Interviewer: The target is a DUF3887 domain-containing protein from Flammeovirga, with this sequence: MKLLQLLSILFFLALSNTSFSQTRFEVAEMSAYPEFTQREKEQFEHLAVEAKETEEGIELAFLSGQESNNKYINTYEYQKKENGEKIYTERSEDGHVIVMISYKKNLFSKDQIVMQQFSNNGFLMGSFIFEEAR

The starting minibinder is: NISEFYIRLKRAKFSGSKDELRKIMKDLDDYIYELKVNNDDGDVDEEILEKLYSLRRELSFYYLFYFRR

Folding the sequences together gives this model.
């Protein structure tokens, strides 16, 4: 097999693998207790996430500013749909919700993901609002 | 004891154990709660509480956004 033919096959296979896409979101708002410092705001205001819904949950891959962001994927279990939003959670070993994800799809505006963090005692510690990057 | 939490966190980062991170988060949350509940007179050192909250936030950021193997 000639080298040019092999390179063409490899290129075609690479193109075939790009047909799968994930929805990209960027930080729109962030809040926490205690308040975020200015350094923390600067660190996270450009944070981005790629989201992929599955039958059982949602996968969030956070972008770290390097190209290899898909190596670190968090998964959250689907719980319910409420008020047009899909709700996903992660629970501690004790069964307490420690992360809650709300995914709101909008017909005429950007989709949103709201991530809320809870202590194991149920206190809201912080939240991020991500908006669809279009 | 806050220094013990830092040592545990360092070990968990080195080992890449998400289960250990969740356990540290739980233990730290319980410790903070016990300090607040067991201080009927409001004598809890606010500076210590602020350090504990700051550590908990560092742990959360690592767990959510930057955890890597």
């Amino acid at each position: 097999m000639k080298l040019l033919q092999l390179l063409s096959i490899l290129f075609f296979l690479a193109l075939s693998n790009t047909s799968f896409s994930q929805t990209r979101f960027e930080v729109a708002e962030m809040s926490a207790y205690p308040e975020f410092t200015q350094r923390e705001k600067e660190q996270f205001e450009h944070l981005a996430v790629e989201a992929k819904e599955t039958e059982e949950g949602i996968e969030l891959a956070f972008l770290s500013g390097q190209e290899s962001n898909n190596k670190y994927i968090n998964t959250y279990e689907y719980q319910k749909k409420e008020n047009g939003e899909k709700i996903y959670t992660e629970r501690s070993e004790d069964g307490h919700v420690i992360v809650m994800i709300s995914y709101k799809k909008n017909l005429f505006s950007k989709d949103q993901i709201v991530m809320q963090q809870f202590s194991n005692n149920g206190f809201l510690m912080g939240s991020f609002i991500f908006e669809e990057a279009r | 004891n806050i220094s013990e939490f830092y040592i545990r966190l360092k070990r968990a980062k080195f080992s890449g154990s998400k289960d250990e991170l969740r356990k540290i988060m739980k233990d730290l949350d319980d410790y903070i709660y016990e300090l607040k509940v067991n201080n009927d007179d409001g004598d809890v050192d606010e500076e210590i509480l602020e350090k504990l909250y700051s550590l908990r936030r560092e742990l959360s950021f690592y767990y959510l956004f930057y955890f890597r193997r």

Designer: Every structure and outcome here is a prediction, with no measured affinity behind it.

Interviewer: What happens in the first trial, with binder replacements R22->W + L64->S?

Designer: Predicted affinity is lower. W22 still touches target I98 but cannot form arginine's salt bridge with target E90. S64 keeps the backbone hydrogen bond to target N74 and trades leucine's packing against target Q117 for a hydrogen bond. Either replacement could be responsible.

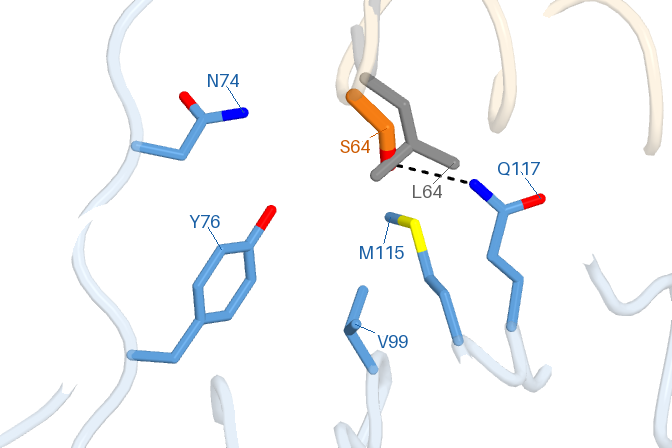
L64->S beside target N74, M115 and Q117, with the old side chain gray, the new one orange and target residues blue. Throughout, dashed lines are the polar contacts of just the one model drawn; some don't hold up in repeat predictions, and the text doesn't count them.

Interviewer: And K18->R + L64->S?

Designer: That gives a predicted loss. In the binder's second helix, K18 rests against target Y72 and hydrogen-bonds to N74, whereas R18 only grazes the surface. Binder R22 also loses its salt bridge. Both trials with S64 decline, suggesting leucine suits that spot, though neither isolates it.

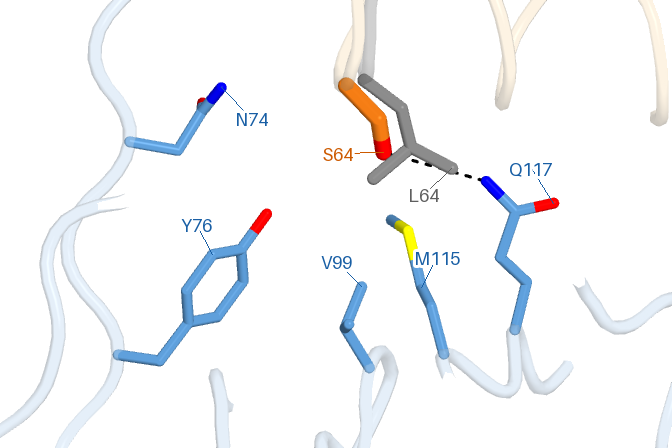
L64->S with target N74, V99, M115 and Q117.

Interviewer: What about F61->N + R68->S?

Designer: Predicted affinity is essentially unchanged, so the parent sequence stays. F61, in the third helix, lies against target F36, E40 and F44, while N61 reaches only F44. The ring appears dispensable. In the binder's tail, R68 only brushes target Y72, and S68 finds no lasting contact.

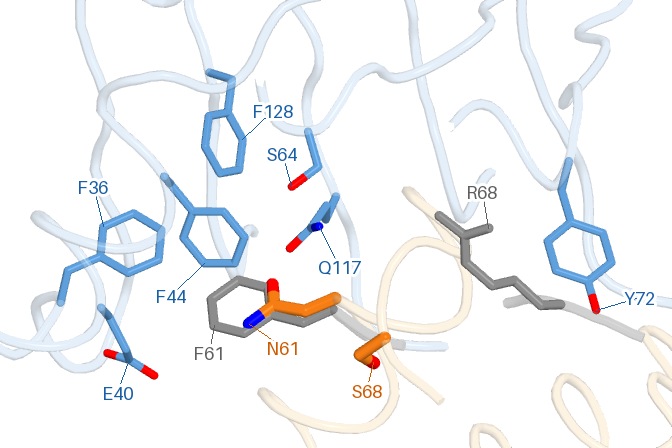
F61->N + R68->S with target F36, E40, F44 and Y72.

Interviewer: How does K26->R + F65->L fare?

Designer: There is no clear predicted change, and neither is kept. R26 loses lysine's salt bridge to target D94. F65 nestles among target F44, L47, F62, M115 and F128; leucine keeps L47 and F62 and reaches target L63 and S64. The binder shifts, and new contacts may offset those lost.

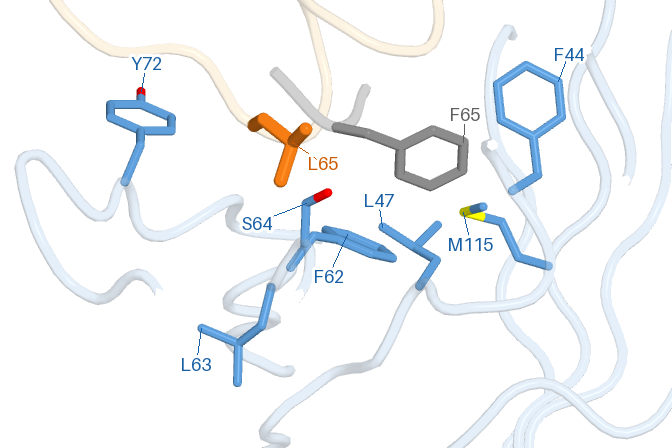
F65->L among target F44, L47, F62 and M115.

Interviewer: Next, K18->M + K26->E?

Designer: The predicted loss is large, and no reliable binding arrangement emerges. Methionine cannot reproduce K18's hydrogen bond to target N74. Glutamate puts a negative charge where lysine paired with target D94, so repulsion is plausible.

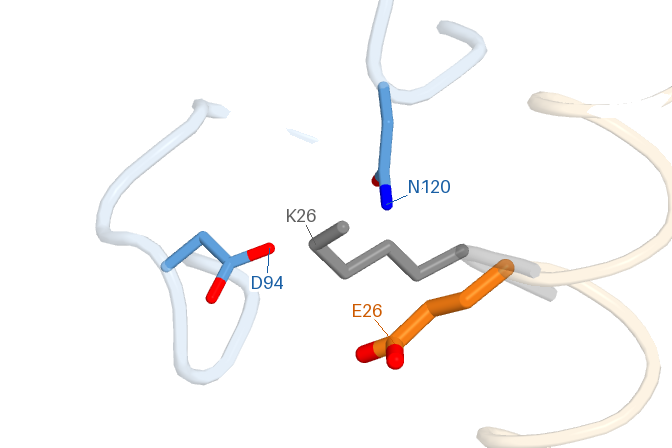
K26->E with target D94 and N120.

Interviewer: What does D29->E + R57->M do?

Designer: Predicted affinity is far lower, with the binder's placement uncertain. In the parent sequence, D29 hydrogen-bonds to the backbone of target N120, and R57 bonds to the backbone of target P34 and E35 while pairing with E40. Methionine's side chain can do neither job, and the longer glutamate may overshoot.

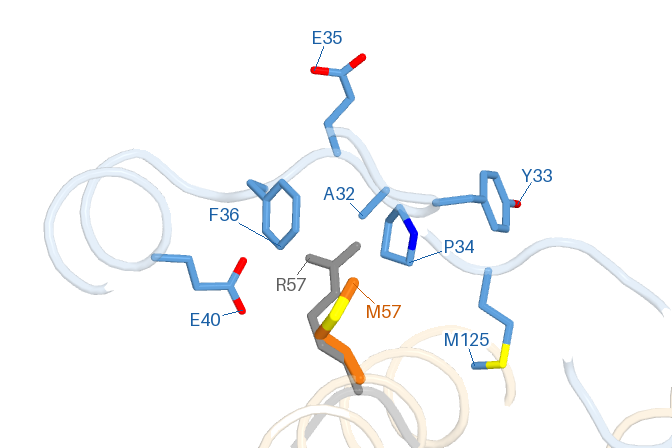
R57->M, laid onto the parent sequence's pose, with target P34, E35, F36 and E40.

Interviewer: And Y63->A + F67->M?

Designer: It brings a large predicted loss, without a dependable model of the complex. Alanine removes the ring and hydroxyl with which Y63 leans against and hydrogen-bonds to target E90. Methionine replaces a ring that rested on target Y72. This trial alone cannot separate their effects.

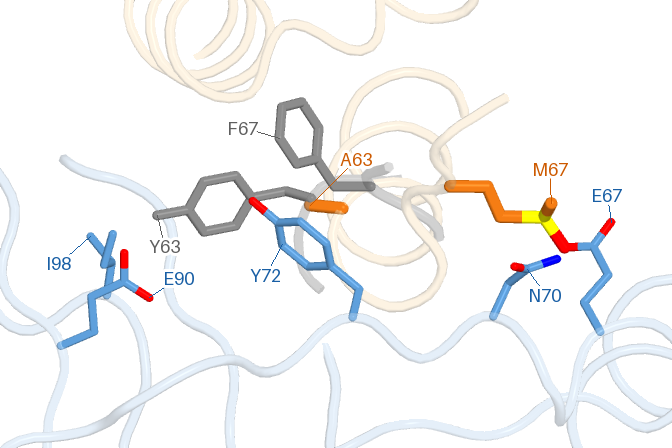
Y63->A + F67->M with target Y72, E90 and I98.

Interviewer: What of L21->V + Y63->R?

Designer: Predicted affinity falls sharply, although R63 forms a salt bridge with target E90. Position 63's backbone bond to target Y72 disappears, as does binder K18's bond to N74. Charge pairing seems a poor substitute for tyrosine's fit. Neither residue at 21 steadily touches the target, but valine could disturb the binder's helix.

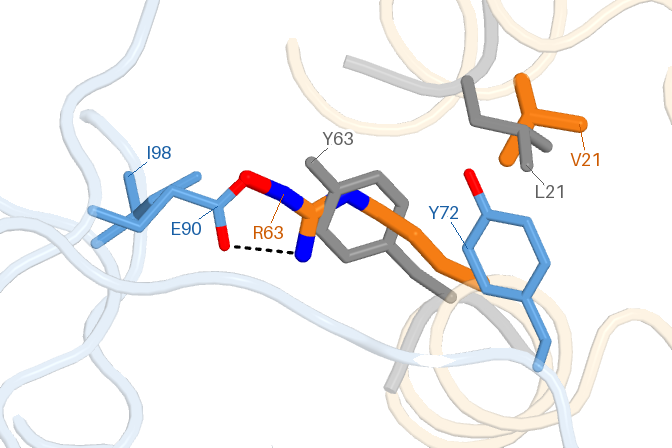
Y63->R + L21->V with target Y72, E90 and I98.

Interviewer: How about F61->M + F67->M?

Designer: This is a predicted gain, and it becomes the parent sequence. M61 keeps contact with target F44, while M67 leaves target Y72 for F44 and L47. Flexible, nonpolar side chains may settle well against that hydrophobic patch. Since M67 is tolerated here, Y63->A becomes the likelier cause of the earlier loss.

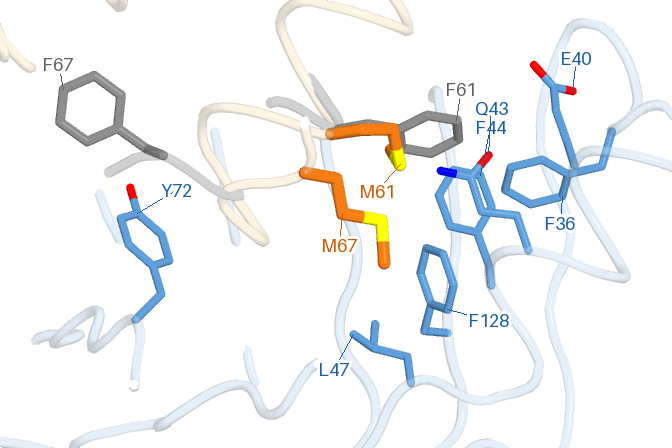
F61->M + F67->M with target F44, L47 and Y72.

Interviewer: Then K26->T + F65->V?

Designer: Predicted affinity is lower. T26 still touches target N120 but loses the D94 salt bridge. V65 only skims target L47 and F62 and no longer reaches M115 or F128. Leucine was tolerated earlier, so valine may simply be too short.

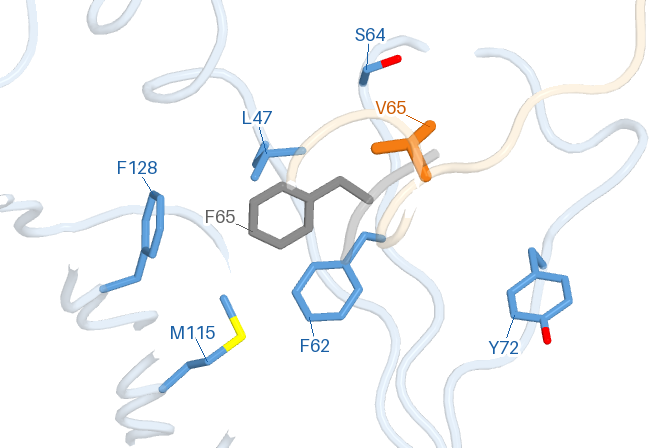
F65->V among target L47, F62, M115 and F128.

Interviewer: What follows from Y33->S + R57->P?

Designer: A large predicted loss, with no trustworthy docked structure. Serine removes the ring that met target N121. Proline gives up R57's bonds to target P34 and E40 and probably distorts the third helix.

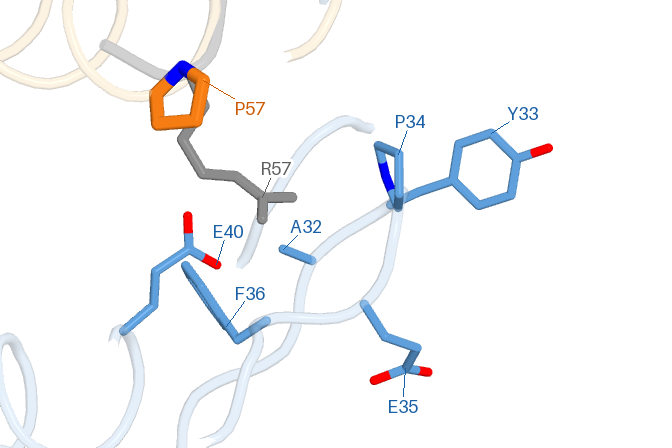
R57->P, laid onto the parent sequence's pose, with target P34, F36 and E40.

Interviewer: And R68->S + R69->N, at the binder's end?

Designer: Predicted affinity is higher, and both join the parent sequence. Neither arginine held the target steadily. Now S68 hydrogen-bonds to the backbone of target I73, and N69 bonds with I73, N74 and T75, including a backbone-to-backbone link. Small polar residues apparently let the tail lie along this strand. S68 made no such contact earlier, so it may depend on its neighbors.

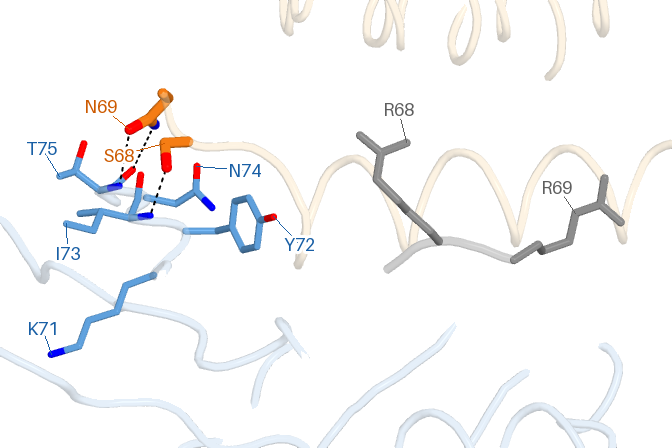
R68->S + R69->N with target I73, N74 and T75, the old binder laid onto the new pose.

Interviewer: What happens with K18->R + S60->F?

Designer: The result is a predicted loss. R18 keeps the bond to target N74 and adds a salt bridge with E90. F60 swaps serine's hydrogen bond to target Q117 for packing against Q117, M125, G126 and F128. These richer contacts do not explain the decline.

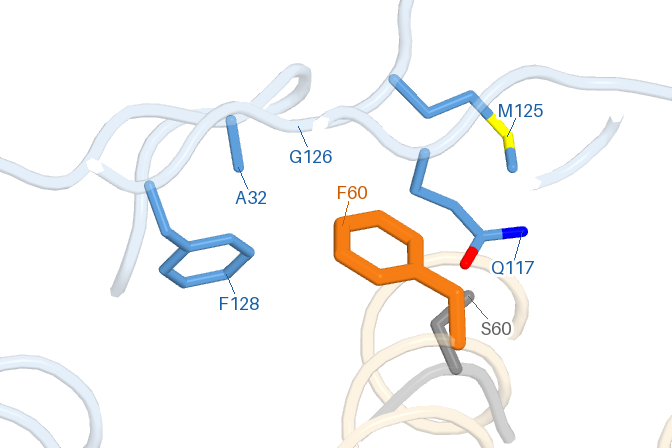
S60->F with target Q117, M125, G126 and F128.

Interviewer: And M25->Y + S54->I?

Designer: Predicted affinity drops steeply. Neither original residue engages the target much, and the new ones add little: Y25 brushes target F118 and M125, and I54 brushes P34 and E40. Meanwhile, binder K18 and R22 lose their bonds to target N74 and E90. The added bulk may unseat the second helix.

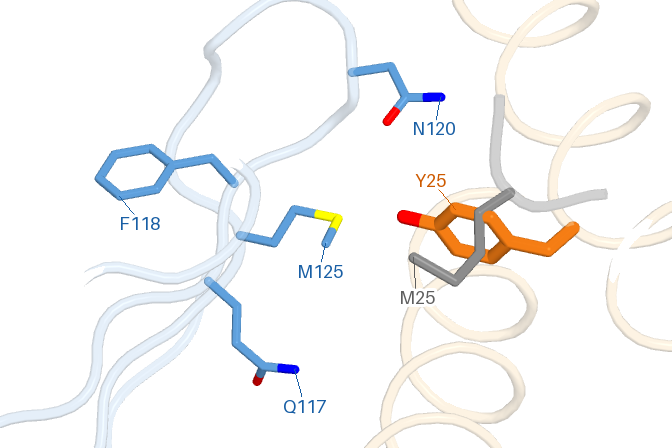
M25->Y with target F118, N120 and M125.

Interviewer: What about K18->E + Y66->W?

Designer: The predicted loss is large, and the binder cannot be placed reliably. Glutamate removes lysine's hydrogen bond to target N74 and brings negative charge near target E90. Tryptophan may also crowd the spot where Y66 meets target S64.

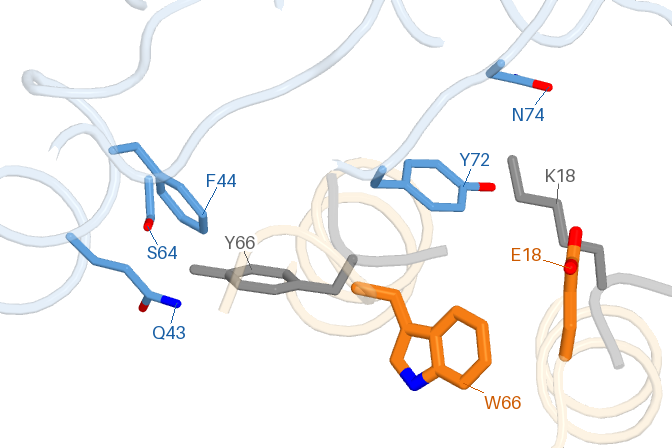
K18->E + Y66->W with target S64, Y72 and N74.

Interviewer: And M61->D + F65->M?

Designer: Predicted affinity is much lower, and the binding arrangement is unresolved. Aspartate puts a charge where M61 meets target F44 and F128. Neutral asparagine was tolerated there, so charge is a plausible problem, though F65 also loses its ring from the hydrophobic patch.

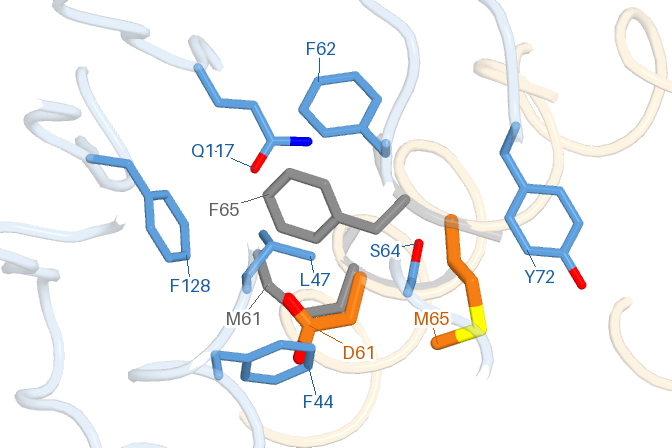
M61->D + F65->M, laid onto the parent sequence's pose, with target F44, L47, F62 and F128.

Interviewer: Which design comes out best overall?

Designer: The one carrying F61->M + F67->M + R68->S + R69->N, with higher predicted affinity than the start: NISEFYIRLKRAKFSGSKDELRKIMKDLDDYIYELKVNNDDGDVDEEILEKLYSLRRELSMYYLFYMSN

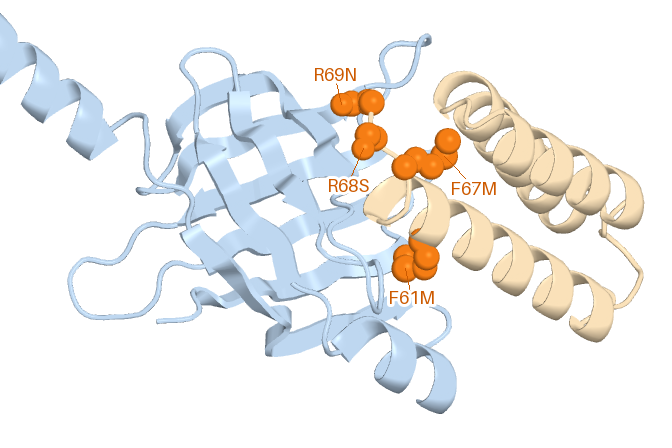
The final complex, with the target pale blue, the binder pale orange and side chains that differ from the start as orange spheres.

Interviewer: So what does this target want from a binder?

Designer: The predictions favor a sizable nonpolar side chain at binder position 65, against target F44, L47, F62, M115 and F128. They favor an uncharged neighbor at 61 and leucine at 64, with methionines at 61 and 67 doing well together. Small polar residues at 68 and 69 suit the target strand from I73 to T75.

Around these, they favor keeping binder K18 for target N74, R22 and Y63 for target E90, and R57 for target P34 and E40. Binder K26 and D29 sit well by target D94 and N120.

They disfavor acidic residues at binder 18, 26 or 61, valine at 65, proline in the third helix and extra bulk at 25, 54 or 60. Because the replacements came in pairs, each single-position preference remains an inference.